Engineer: A tyrosine stands out at this site, on a helical surface it shares with a phenylalanine, a methionine and several leucines. The target is the copper-sensitive operon repressor from Actinomycetes.

Its sequence is: MYLPQGSGPVTQLDPDAVRPSVLRLKRASGQLNAVIRMLEAGRECEDVITQIAAVSKAIDRAGYSIIAHGMRTCLLDDPTGESIDTQKLEKLFLSLS

The starting minibinder, 83 residues long, is: SSAKAKADAKMNKKAAKIIKEADETLEKAKATGDDDIVTREGIKLFIILLRALSEAQQLRNREAFRGLRDMLIRVLAEAFPDD

How do they meet?

Analyst: Every structure and binding change here is a computational prediction, and none is an experimental observation. That tyrosine is the target's Tyr64, which, along with its Phe93, meets the binder's Ile43 and Phe80. The binder's second and third helices cover the hydrophobic surface, while its Asp36 and Arg51 form salt bridges with the target's Lys57 and Glu90.

Engineer: Each candidate mutates the baseline, the best binder so far. What about aspartate 83 to asparagine, at the tip of the tail?

Analyst: It ranks about level, so the baseline stays. The aspartate only grazes the target's Pro20 and Arg24. The neutral asparagine hydrogen-bonds to Arg24 through its backbone, with no evident benefit.

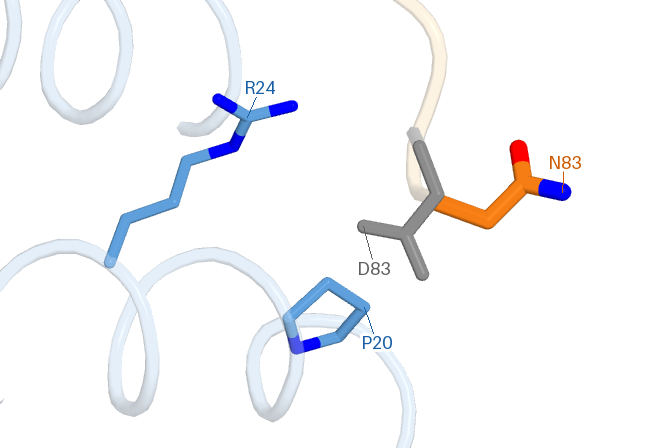
Aspartate 83 to asparagine, with the old side chain gray, the new one orange, and the target's Pro20 and Arg24 blue. Here and below, any dashes link polar atoms that lie close in one sampled model; the text counts only contacts that most of the models share.

Engineer: And aspartate 35 to leucine, in the second helix?

Analyst: Predicted binding is much the same, and the mutation is dropped. The aspartate brushes the target's Arg61, whereas leucine finds no lasting partner. The binder gains some packing elsewhere but loses its Asp36 salt bridge to the target's Lys57.

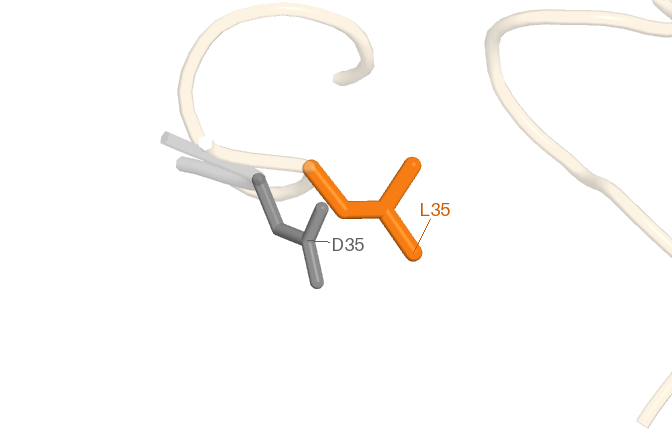
Aspartate 35 to leucine, with the old binder overlaid on the new pose and no target residue near enough to draw.

Engineer: What about arginine 51 to tyrosine with leucine 76 to proline?

Analyst: The pair ties in silico and is set aside. Tyrosine replaces the salt bridge to the target's Glu90 with a hydrogen bond. In the third helix, proline keeps the leucine's contact with the target's Ala68 but loses Met71 and Arg72. Proline also tends to strain helices, so the tie is hard to explain.

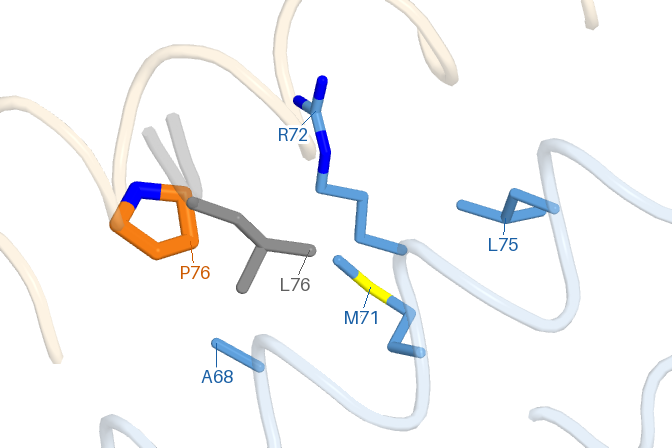
Leucine 76 to proline, with the target's Ala68, Met71, Arg72 and Leu75.

Engineer: How does isoleucine 43 to methionine fare with phenylalanine 80 to glycine?

Analyst: It comes out even in the prediction, leaving the baseline alone. Methionine lies against the target's Tyr64 and Phe93, as isoleucine does. Glycine removes the tail's ring from those residues and Ala68. New packing by the binder's Thr39 and Phe46 may compensate.

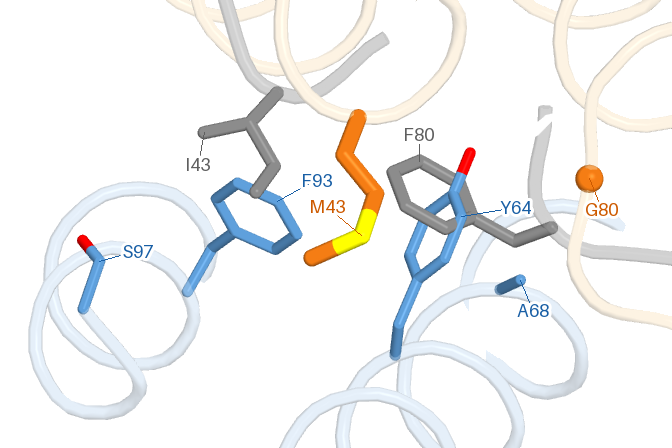
Isoleucine 43 to methionine and phenylalanine 80 to glycine, with the target's Tyr64, Ala68 and Phe93.

Engineer: And isoleucine 73 to asparagine with proline 81 to glycine?

Analyst: They are equivalent to the baseline by the score, and neither is kept. In the third helix, isoleucine touches the target's Leu75 and Leu76, while the polar asparagine reaches only Leu75. Glycine gives up proline's faint contact with the target's Ser65, which now hydrogen-bonds to the backbone of the binder's Phe80.

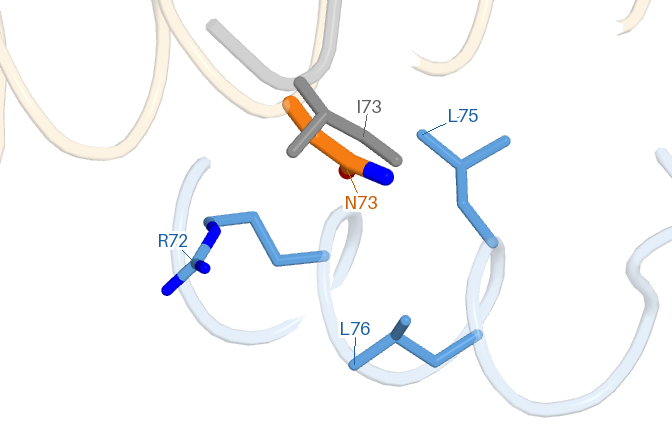
Isoleucine 73 to asparagine, with the target's Arg72, Leu75 and Leu76.

Engineer: What does aspartate 82 to leucine do in the tail?

Analyst: It is predicted to bind better and becomes the baseline. The aspartate hardly reaches the target's Pro20, but leucine settles against Ala17, Ser65 and His69. The backbone of the binder's Pro81 also gains a hydrogen bond to that serine. A nonpolar side chain is easier to bury than a carboxylate, which probably helps anchor the tail.

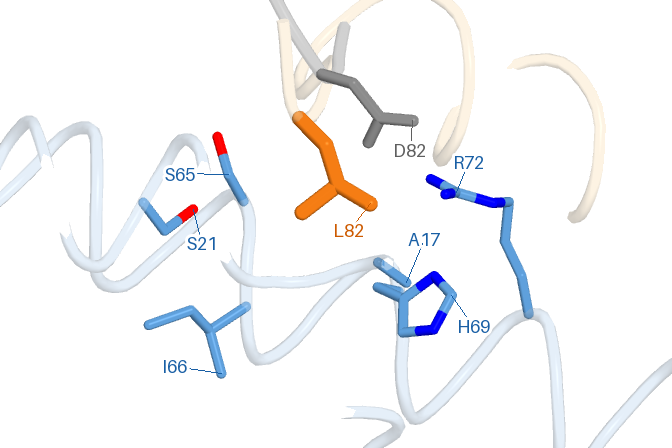
Aspartate 82 to leucine, with target residues including Ala17, Ser65 and His69.

Engineer: And threonine 39 to histidine, in the second helix?

Analyst: This candidate ranks higher, so His39 joins Leu82 in the baseline. Threonine rests on the target's Tyr64, while histidine spans both Tyr64 and Arg61. The ring's longer reach plausibly helps, though the backbone of the binder's Leu82 also picks up a hydrogen bond to the target's Arg24.

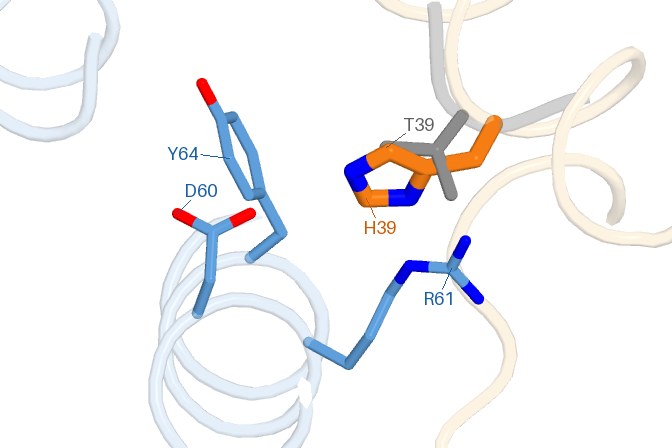
Threonine 39 to histidine, with the target's Asp60, Arg61 and Tyr64.

Engineer: What about arginine 51 to glutamate with leucine 72 to methionine?

Analyst: The pair underperforms in silico and is discarded. Glutamate puts a negative charge beside the target's Glu90, where arginine makes a salt bridge. In the third helix, methionine keeps the leucine's contact with the target's Leu75 and adds Met71. Repulsion is the likelier cause, but neither mutation appears alone.

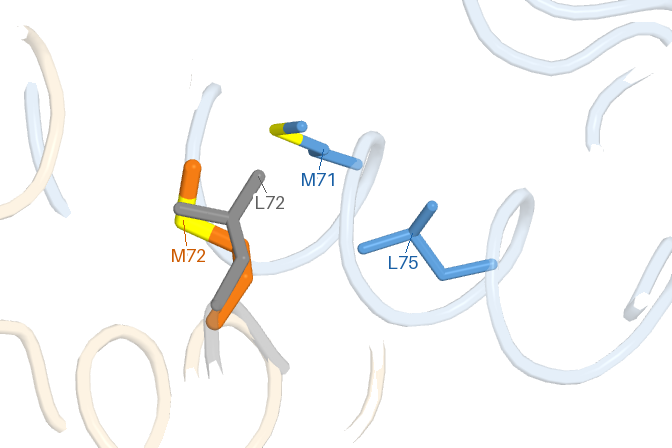
Leucine 72 to methionine, with the target's Met71 and Leu75.

Engineer: And histidine 39 to leucine with isoleucine 43 to lysine?

Analyst: The ranking hardly moves, so the baseline holds. Leucine covers the target's Arg61 and Tyr64 as histidine does. Lysine retains isoleucine's contacts with the target's Tyr64 and Phe93, presumably through the hydrocarbon stretch of its side chain.

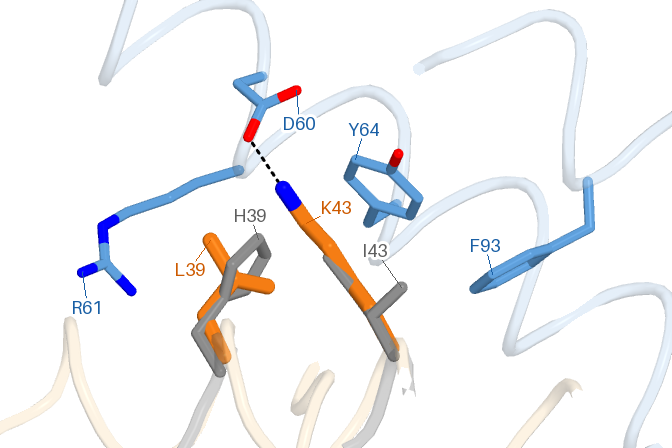
Histidine 39 to leucine and isoleucine 43 to lysine, with the target's Asp60, Arg61, Tyr64 and Phe93.

Engineer: How about leucine 53 to histidine with leucine 82 to tyrosine?

Analyst: That comes out behind in the prediction, and both leucines stay. Position 53, in the second helix, only skims the target either way. Tyrosine preserves the contacts of Leu82 and adds the target's Ala17 and Pro20. Elsewhere, however, the binder's Gln57 loses its hydrogen bond to the target's Ile84 backbone, and the binder's Phe65 leaves the target's Gly81. Loosening that target loop may outweigh the added contacts, though neither mutation can be singled out.

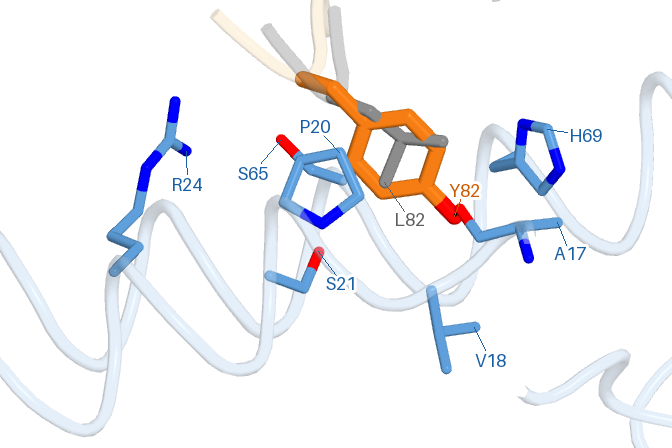
Leucine 82 to tyrosine, with target residues including Ala17, Pro20, Arg24, Ser65 and His69.

Engineer: What about isoleucine 43 to lysine with phenylalanine 65 to tyrosine?

Analyst: This candidate is superior by the score, and both mutations enter the baseline. Lysine again takes isoleucine's place on the target's Tyr64 and Phe93. In the third helix, tyrosine sits on the target's Thr80 and Gly81, just as phenylalanine does. The only addition is the binder's Ser54 nestling against the target's Thr86, so contacts explain little. Lysine's charge might suit the aromatic rings, or tyrosine's hydroxyl the polar loop, but lysine's earlier pairing is neutral and the credit belongs to the pair.

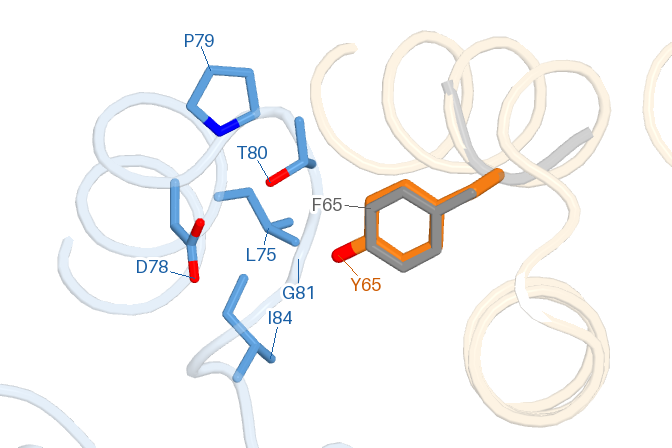
Phenylalanine 65 to tyrosine, with target residues including Pro79, Thr80 and Gly81.

Engineer: And isoleucine 47 to leucine, in the second helix?

Analyst: It is predicted to bind about equally well, so isoleucine remains. Both isomers cover the target's Phe93 and Leu94, suggesting that branching matters little here.

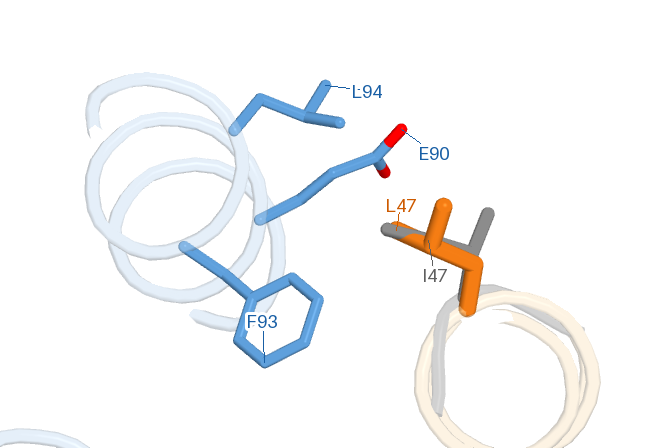
Isoleucine 47 to leucine, with the target's Glu90, Phe93 and Leu94.

Engineer: What of serine 54 to arginine with aspartate 83 to asparagine?

Analyst: They draw level in silico and are not carried forward. In the second helix, arginine loses serine's hydrogen bond to the target's Thr86, but lies along Thr86 and Gln87 and forms a salt bridge with Glu90. That may be an even trade. Asparagine rests on the target's Pro20, where aspartate only brushes Arg24.

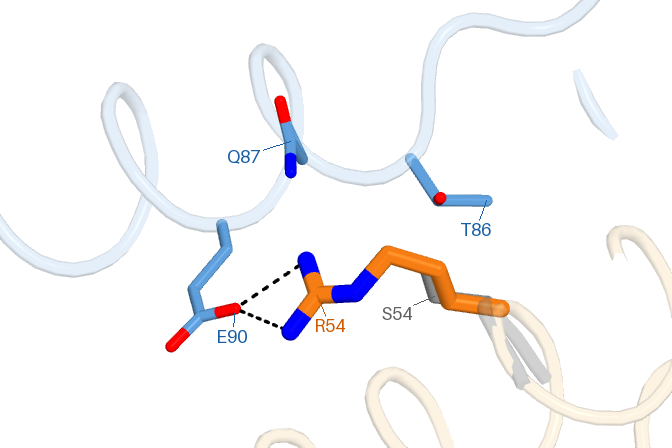
Serine 54 to arginine, with the target's Thr86, Gln87 and Glu90.

Engineer: And aspartate 83 to asparagine alone, on this baseline?

Analyst: It ranks about the same, and aspartate stays. The shift from the target's Arg24 to Pro20 recurs, perhaps counting for little because chain ends tend to be mobile.

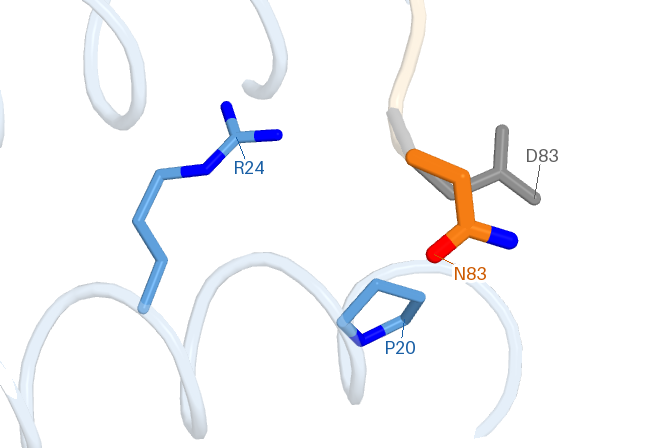
Aspartate 83 to asparagine, with the target's Pro20 and Arg24.

Engineer: How about isoleucine 47 to phenylalanine with leucine 50 to isoleucine?

Analyst: The prediction puts them alongside the baseline, which stands. The larger ring adds the target's Glu90 to the existing Phe93 and Leu94 contacts. One helical turn along, isoleucine keeps leucine's hold on the target's Thr86, Leu89 and Glu90. Packing shifts elsewhere, and the binder's Pro81 loses its hydrogen bond, so gains and losses may cancel.

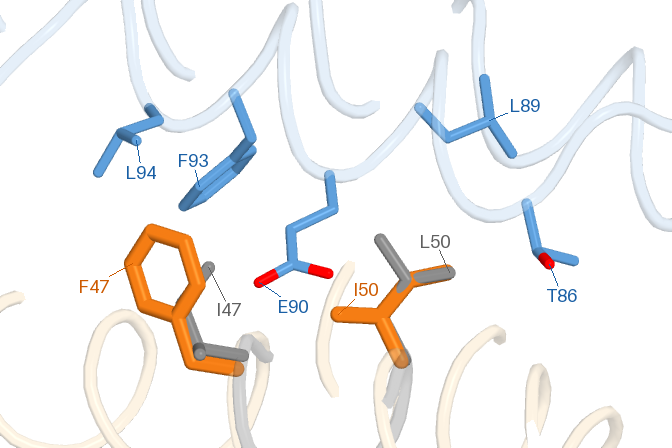
Isoleucine 47 to phenylalanine and leucine 50 to isoleucine, with the target's Thr86, Leu89, Glu90, Phe93 and Leu94.

Engineer: And serine 54 to threonine?

Analyst: It is comparable by the score, so serine is retained. Either hydroxyl hydrogen-bonds to the target's Thr86, while threonine moves the packing from Thr86 to Gln87.

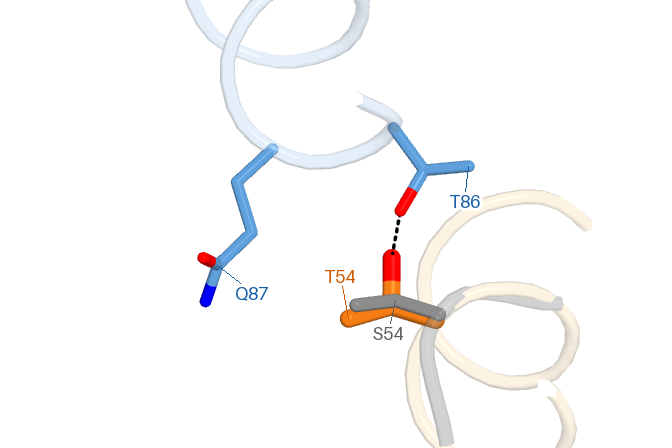
Serine 54 to threonine, with the target's Thr86 and Gln87.

Engineer: Which design ranks highest overall?

Analyst: The one combining aspartate 82 to leucine, threonine 39 to histidine, isoleucine 43 to lysine and phenylalanine 65 to tyrosine. It is predicted to bind far better than the start, and its interface is modelled with confidence.

Its sequence is: SSAKAKADAKMNKKAAKIIKEADETLEKAKATGDDDIVHREGKKLFIILLRALSEAQQLRNREAYRGLRDMLIRVLAEAFPLD

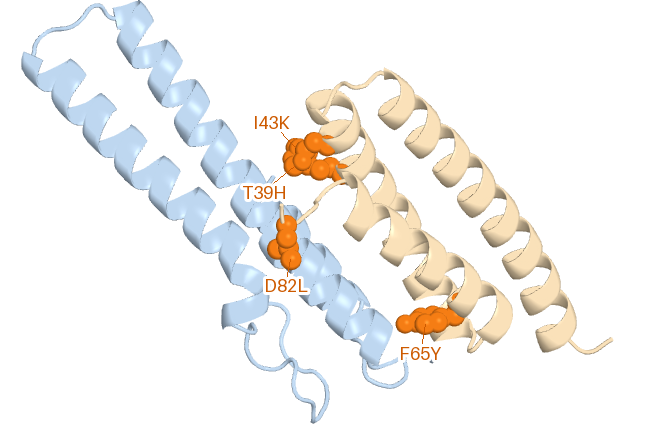
The final complex, with the target pale blue, the binder pale orange, and side chains that differ from the start as orange spheres.

Engineer: What does this target want from a binder?

Analyst: The predictions favor a hydrophobic face, here the binder's Phe46, Ile47, Leu50, Leu72, Ile73, Leu76 and Phe80, over the patch around the target's Tyr64, Met71, Leu75 and Phe93. That face tolerates several substitutions. Around it, they favor leucine over aspartate at binder position 82, a side chain at 39 large enough to span the target's Arg61 and Tyr64, and the binder's Lys43 and Tyr65 together.

They also suggest keeping a positive or hydrogen-bonding side chain at binder position 51, and the hydrogen bonds from the binder's Gln57 to the target's loop. The likely things to avoid, both inferred from paired mutations, are a negative charge beside the target's Glu90 and a looser hold on its Gly81 and Ile84.